Engineer: The target is a multi-ubiquitin domain-containing protein from Hyphomicrobiales: MTNDDKKDGHDKTITIVVNGTPHSVPKNDELTYAEVVTYFDPTYPQHPQTVYSVTYTRGDKPKEGTLSPGGSVKAKDGMDFHVIPTSES

The starting binder is a nanobody: EVQLVESGGGVVQPGGSLRLSCAASGFTVRLSVMYWYRQAAGIERELIASIIFVDNKYYVDSVKGRFTISRDNSENTMYLQMNSLRAEDTGLYYCARLNPNAPGGGDDTLDDYIYWGQGTLVTVSS

Co-folded model of the target and the binder:
Amino acid sequence: MTNDDKKDGHDKTITIVVNGTPHSVPKNDELTYAEVVTYFDPTYPQHPQTVYSVTYTRGDKPKEGTLSPGGSVKAKDGMDFHVIPTSES
Amino acid sequence: EVQLVESGGGVVQPGGSLRLSCAASGFTVRLSVMYWYRQAAGIERELIASIIFVDNKYYVDSVKGRFTISRDNSENTMYLQMNSLRAEDTGLYYCARLNPNAPGGGDDTLDDYIYWGQGTLVTVSS
């Protein structure tokens, strides 16, 4: 929406992609399973019984992998996440 | 220790405005997924808005265009600006933070996923 938010010059961001949609996240932050799923479904806390499959490419070691429930991965510019509900559609 | 303290609730006439604040401690608002929920009498808490890290905001249809979620990173505080208030907006408003380590394990409850504030009461009456 707004394209001129330059106030935070020392709070650098990177871009990740979740199911084809780009998002800005803070640089040097870890992304948890819960956080990545929330980009896919912002109502995620309303579905505590749903388990999601989260995979990614363009990561930083490993370059590709799976992000398991309760886990985290270091955010890297251009990471490409793919989120699929596995127990509910 | 994670703490969320809401303020800014009060009594207002229909069509009026209020701004709620959520002062956070024990974590950094900018690095978090945060929410506003509300609860009318006799109803379960409903998610009304979220702010996800830098740019992503979500609103339910009933508040879209009237409510604005925002934050001030230097104050570690989240806000909800509520305009064009209606009687149906009456309720307890809760600040909430996603537990980043929420398990997703199939037998979880909402409380396993959320750190809650205490709530601030908003009453819209003529």
């Amino acid at each position: 929406m707004t394209n001129d938010d330059k106030k935070d010059g020392h709070d650098k961001t990177i871009t990740i992609v979740v199911n084809g949609t780009p998002h800005s996240v803070p640089k040097n932050d870890e992304l948890t399973y819960a956080e990545v799923v929330t980009y896919f479904d912002p109502t995620y806390p309303q579905h505590p019984q749903t388990v999601y499959s989260v995979t990614y490419t363009r990561g930083d070691k490993p370059k590709e992998g799976t992000l398991s429930p309760g886990g985290s991965v270091k955010a890297k510019d251009g990471m490409d996440f793919h989120v699929i509900p596995t127990s509910e559609s | 220790e994670v703490q969320l303290v809401e303020s800014g609730g009060g009594v207002v006439q229909p069509g009026g405005s209020l701004r709620l604040s959520c002062a956070a401690s024990g974590f950094t608002v900018r690095l978090s997924v945060m929410y506003w929920y509300r609860q009318a009498a006799g109803i379960e808490r409903e998610l009304i808005a979220s702010i996800i890290f830098v740019d992503n905001k979500y609103y339910v249809d009933s508040v879209k265009g009237r409510f604005t979620i925002s934050r001030d990173n230097s104050e570690n505080t989240m806000y909800l600006q509520m305009n064009s208030l209606r009687a149906e907006d009456t309720g307890l408003y809760y600040c909430a933070r996603l537990n980043p380590n929420a398990p997703g394990g199939g037998d979880d409850t909402l409380d396993d996923y959320i750190y809650w504030g205490q709530g601030t009461l908003v009453t819209v009456s003529s």

Where do they meet?

Analyst: The nanobody covers the target's helix around Thr38 and Tyr39, the following loop around Pro45, and a strand carrying Val25 and Pro26. Numbering is sequential along each chain, without an antibody scheme. Every structure and outcome here is computed, and none is measured.

Engineer: The first trial changes arginine 30 to asparagine in CDR1. The arginine forms a salt bridge with target Asp11. Does this do anything to binding at all?

Analyst: Not really; it is predicted to be neutral, so the start remains the parent, our best design so far. Asn30 makes no lasting contact, which suggests the salt bridge contributes little.

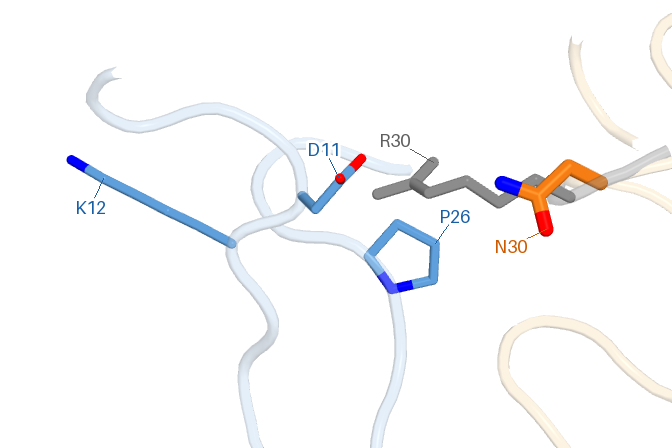
Arginine 30 (gray) to asparagine (orange), with target Asp11, Lys12 and Pro26 (blue). In every panel, a dashed line is a polar contact in that particular model; the text follows the consensus of the predictions, so the two can differ.

Engineer: In CDR3, Ala102 grazes target Ala34 and Gly70. Which way does alanine 102 to proline shift affinity?

Analyst: Upward; predicted affinity rises, and this becomes the parent. Pro102 only brushes Ala34, while binder Val33 gains contact with target Thr38 and some contacts elsewhere lapse. Proline may help by stiffening the loop, though the contacts don't establish that.

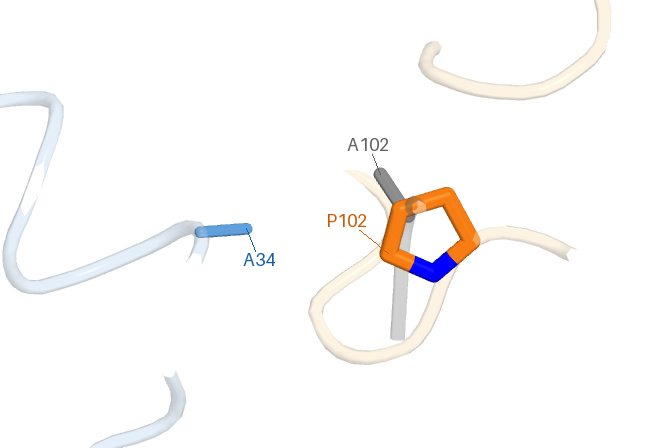
Alanine 102 to proline, beside target Ala34.

Engineer: Rate aspartate 108 to asparagine in CDR3. The aspartate touches and hydrogen-bonds to target Gln49.

Analyst: Most likely neutral for predicted binding, so the parent stays. Asn108 has no steady partner, implying that the bond to Gln49 is dispensable.

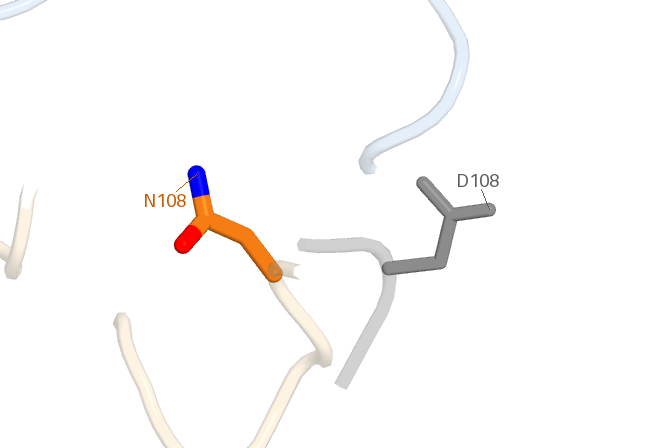
Aspartate 108 to asparagine, with the old binder overlaid on the new pose and no target residue close enough to draw.

Engineer: Phe53 in CDR2 lies against target Pro26, Leu31, Glu35 and Tyr39. Would phenylalanine 53 to leucine bind any differently from the parent?

Analyst: No, essentially no differently in the prediction, and Phe53 stays. Leucine meets target Val25, Pro26 and Tyr39, so a smaller hydrophobic side chain apparently serves this largely nonpolar patch.

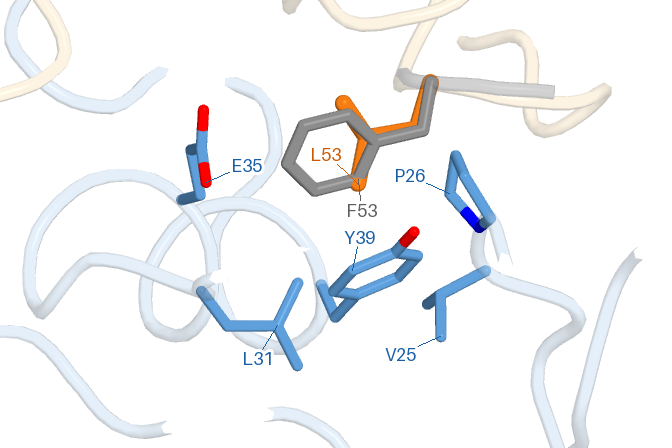
Phenylalanine 53 to leucine, among target Val25, Pro26, Leu31, Glu35 and Tyr39.

Engineer: At that same patch, does phenylalanine 53 to tyrosine do anything to binding?

Analyst: Yes, it weakens predicted binding and is dropped. Tyr53 hydrogen-bonds to target Glu35 but leaves Pro26, and binder Val54 loses target Val25 and Pro26. Accommodating the hydroxyl probably costs more in packing than its bond returns.

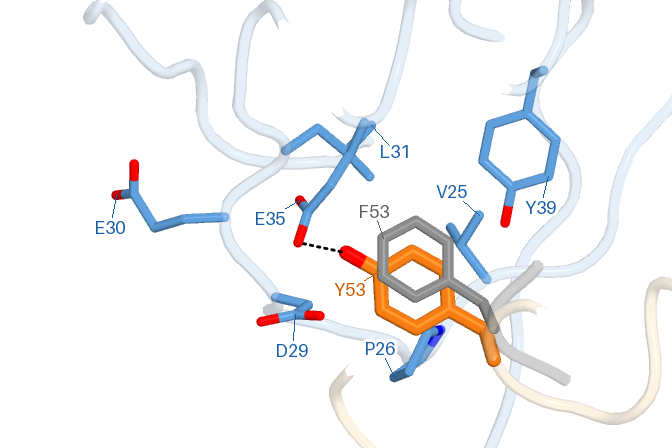
Phenylalanine 53 to tyrosine, among target Val25, Pro26, Leu31, Glu35 and Tyr39.

Engineer: Ile114 in CDR3 rests on target Pro45. Predict how isoleucine 114 to glutamate shifts affinity.

Analyst: Downward; expected affinity drops sharply, and the parent stands. The complex can't be placed reliably, so the new contacts are unknown. A charged group is plausibly costly to bury against proline's nonpolar ring.

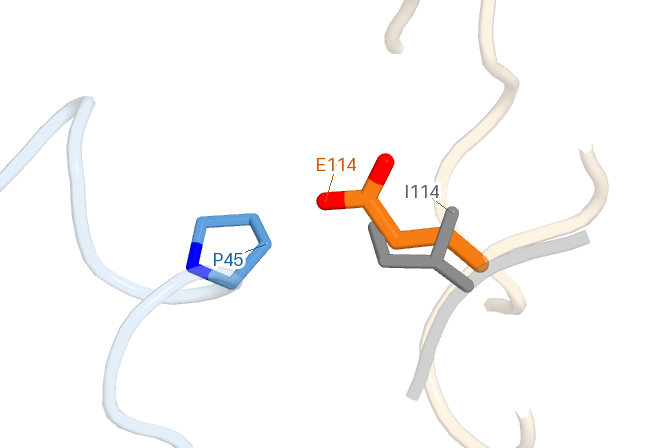
Isoleucine 114 to glutamate, beside target Pro45.

Engineer: How would you rate isoleucine 52 to threonine? This CDR2 isoleucine leans on target Thr38 and Tyr39.

Analyst: Very harmful, by the prediction, so Ile52 stays. There is no trustworthy binding arrangement to inspect. Threonine is shorter and more polar, and may fail to cover this face of the helix.

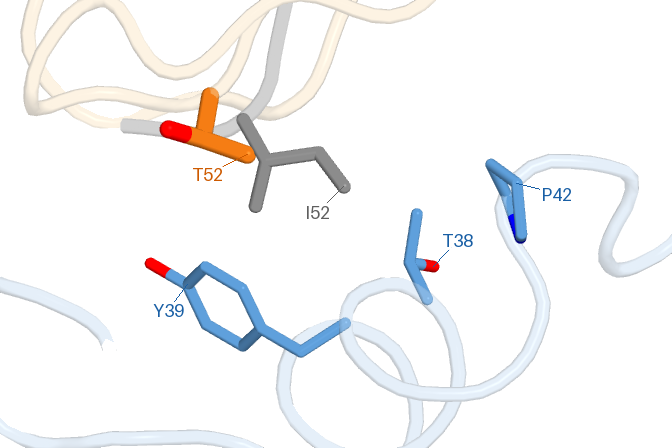
Isoleucine 52 to threonine, near target Thr38, Tyr39 and Pro42.

Engineer: Next come tyrosine 35 to tryptophan in CDR1 and tyrosine 113 to valine in CDR3, together. Tyr35 hydrogen-bonds to the backbone of target Tyr44, and Tyr113 contacts target Tyr44, Pro45 and Pro48. Would the pair bind differently?

Analyst: Yes, more weakly as modelled, so neither is kept. Trp35 meets target Thr38 and Pro45 and bonds to the Pro42 backbone, while Val113 loses Pro45. Added bulk at 35 or reduced coverage at 113 could be responsible; the trial can't separate them.

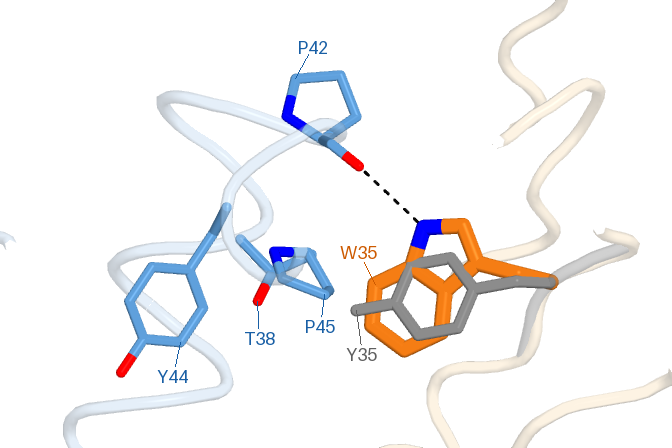
Tyrosine 35 to tryptophan, with target Thr38, Pro42, Tyr44 and Pro45.

Engineer: Asn101 in CDR3 just skims target Thr32, Gly70 and Gly71. Does asparagine 101 to tyrosine affect binding at all?

Analyst: Yes, it strengthens predicted binding and joins Pro102 in the parent. Tyr101 lies against target Thr32 and Ser72 and hydrogen-bonds to Glu30. The larger side chain seems to fill space that asparagine leaves open.

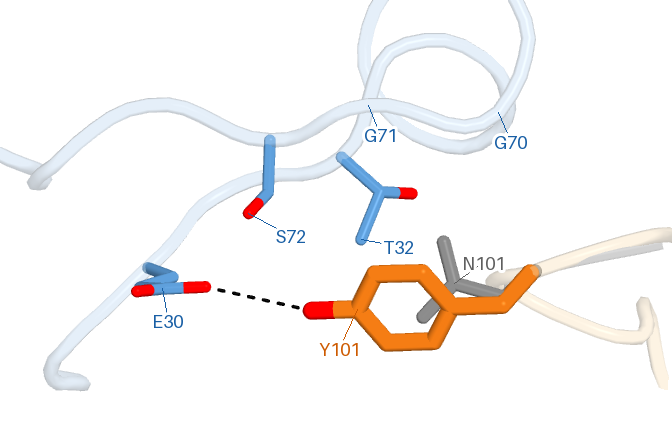
Asparagine 101 to tyrosine, with target Glu30, Thr32, Gly70, Gly71 and Ser72.

Engineer: Binder Pro102 still only brushes target Ala34. In which direction does proline 102 to phenylalanine move affinity?

Analyst: Neither; computed affinity is about unchanged, and proline stays. Phe102 merely grazes target Gly70. Since phenylalanine does as well, stiffening alone is a doubtful explanation for this position's preferences.

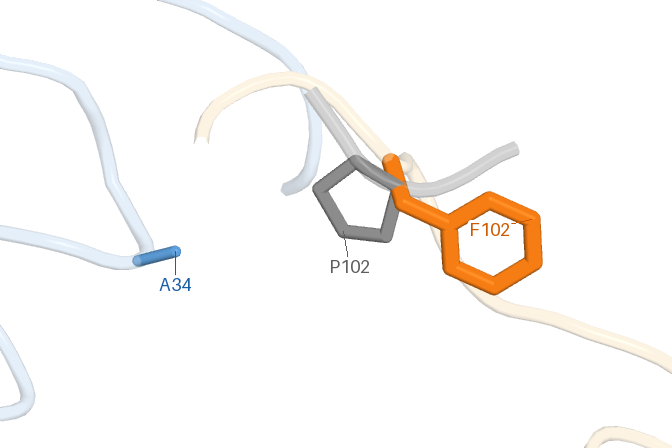
Proline 102 to phenylalanine, beside target Ala34.

Engineer: Rate valine 33 to threonine in CDR1 combined with tyrosine 113 to isoleucine in CDR3. Val33 touches target Thr38, and Tyr113 covers target Tyr44, Pro45 and Pro48.

Analyst: Most likely very harmful to predicted binding, and both are discarded. Thr33 scarcely reaches Thr38, Ile113 keeps the tyrosine's partners, and binder Tyr35 and Leu47 lose hydrogen bonds. Polarity at 33 or the missing ring at 113 may unsettle the fit, but neither replacement is tested alone.

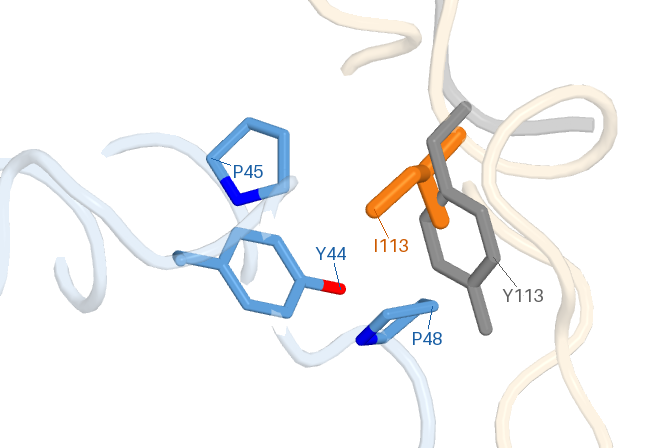
Tyrosine 113 to isoleucine, with target Tyr44, Pro45 and Pro48.

Engineer: Ser50 in CDR2 hydrogen-bonds to the backbone of target Pro42. Would serine 50 to tyrosine change how the nanobody binds?

Analyst: Yes, it is expected to bind more weakly, so serine stays. Tyr50 presses against Pro42, but binder Val33 loses target Thr38, and binder Tyr35 loses target Tyr44 and Pro45. The large ring probably pushes these neighbors away from the target.

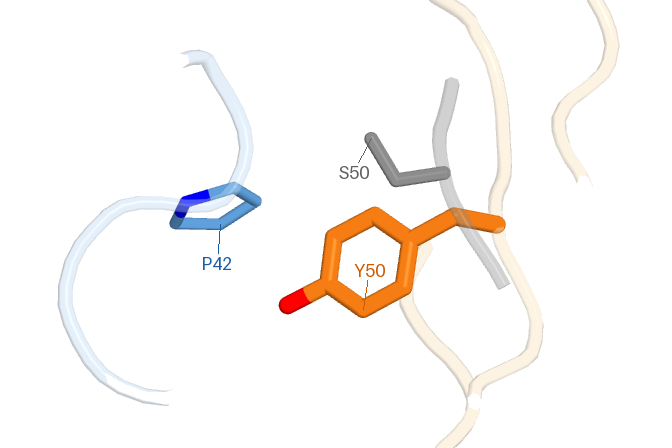
Serine 50 to tyrosine, beside target Pro42.

Engineer: Tyr58 in CDR2 sits against target Pro42 and Thr43. Does tyrosine 58 to glutamate do anything?

Analyst: Not really; predicted binding holds, and the parent is unchanged. Glu58 hardly reaches Pro42, and binder Tyr35, Leu47 and Ser50 lose hydrogen bonds. Gains elsewhere, including a bond from binder Tyr101 to target Ser72, may compensate.

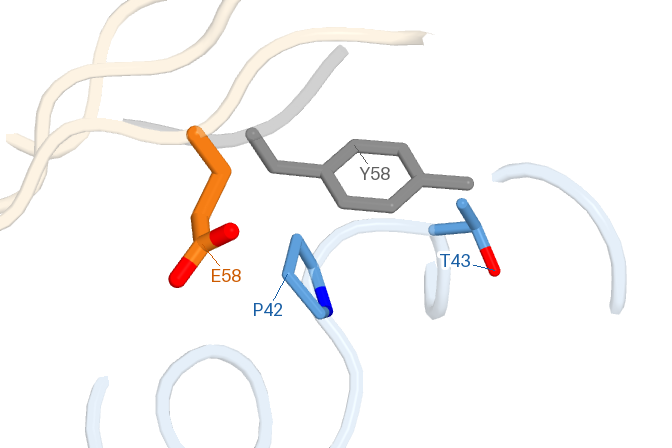
Tyrosine 58 to glutamate, with target Pro42 and Thr43.

Engineer: Pro100 in CDR3 makes a backbone hydrogen bond to target Thr32. Which way does proline 100 to histidine send affinity?

Analyst: Downward in the prediction, so proline is retained. His100 touches and bonds to target Glu35, but the Thr32 bond goes, and binder Tyr101 loses target Glu30 and Ser72. Proline likely holds the loop in a shape that positions its neighbor.

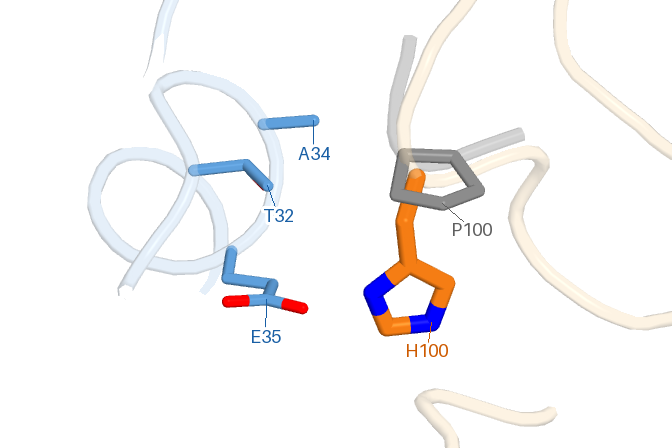
Proline 100 to histidine, with target Thr32, Ala34 and Glu35.

Engineer: Rate asparagine 56 to alanine in CDR2 together with glycine 105 to proline in CDR3. Asn56 hydrogen-bonds to target His23 and touches Tyr39, while Gly105 has no consistent contact.

Analyst: Beneficial, by the prediction, and both enter the parent. Ala56 keeps Tyr39 but gives up His23, and Pro105 reaches target Val51. The new nonpolar contact or a stiffer loop may help, as may the smaller residue at 56, so neither replacement alone gets the credit.

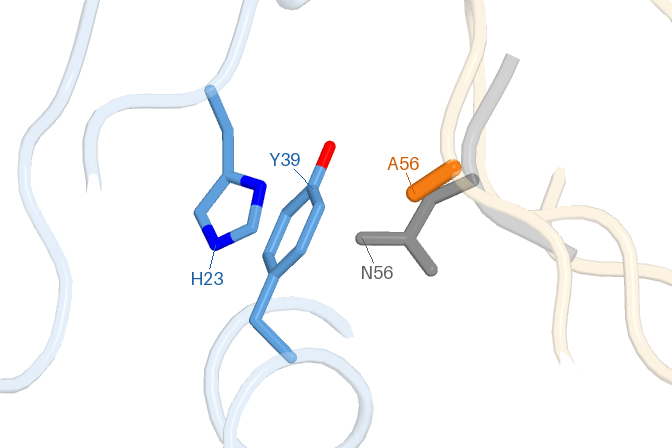
Asparagine 56 to alanine, with target His23 and Tyr39.

Engineer: In this parent, Phe53 contacts target Val25, Pro26, Leu31, Glu35 and Tyr39. Would phenylalanine 53 to leucine make a difference here?

Analyst: No, modelled binding is essentially the same, and Phe53 stays. Leucine retains only Val25 and Tyr39, while binder Ile52 regains target Pro42. Hydrophobic character again seems to matter more than the ring.

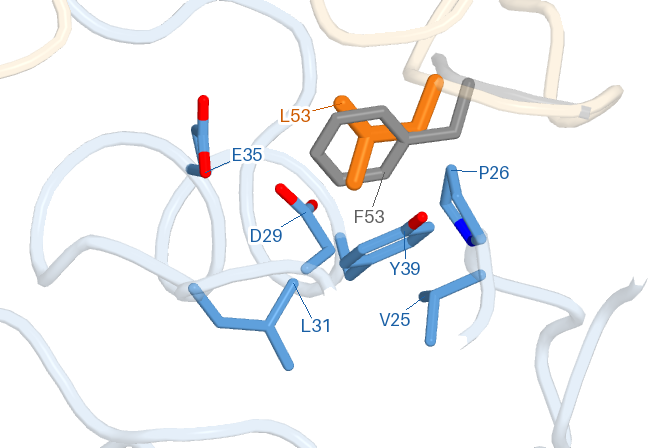
Phenylalanine 53 to leucine, among target Val25, Pro26, Leu31, Glu35 and Tyr39.

Engineer: Which design ranks best overall?

Analyst: The one combining asparagine 56 to alanine, asparagine 101 to tyrosine, alanine 102 to proline and glycine 105 to proline: EVQLVESGGGVVQPGGSLRLSCAASGFTVRLSVMYWYRQAAGIERELIASIIFVDAKYYVDSVKGRFTISRDNSENTMYLQMNSLRAEDTGLYYCARLNPYPPGPGDDTLDDYIYWGQGTLVTVSS

Its predicted binding is far better than the start's, though the modelled interface carries only moderate confidence.

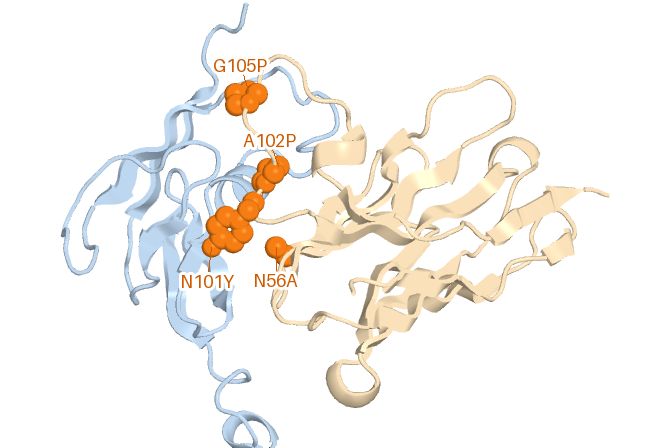
The final complex, with the target pale blue, the binder pale orange and side chains that differ from the start as orange spheres.

Engineer: What does this target want from a binder?

Analyst: The predictions favor nonpolar coverage of its helix and the following loop, most clearly binder Ile52 against target Thr38 and Tyr39, and binder Ile114 against target Pro45. Binder position 53 suits phenylalanine or leucine. Keeping binder Val33, Tyr35 and Tyr113 also looks prudent, although that evidence comes from paired replacements.

In CDR3, they favor Pro100, a tyrosine at 101 reaching target Thr32 and Ser72, and proline or phenylalanine at 102. Binder Ala56 and Pro105 are favored as a pair, while positions 30, 58 and 108 tolerate the replacements tried.

They disfavor a small polar residue at binder position 52, a negative charge at 114 and bulk at 50. They also argue against gaining a hydrogen bond to target Glu35 at the expense of a neighbor's contacts, as happens with binder Tyr53 and His100.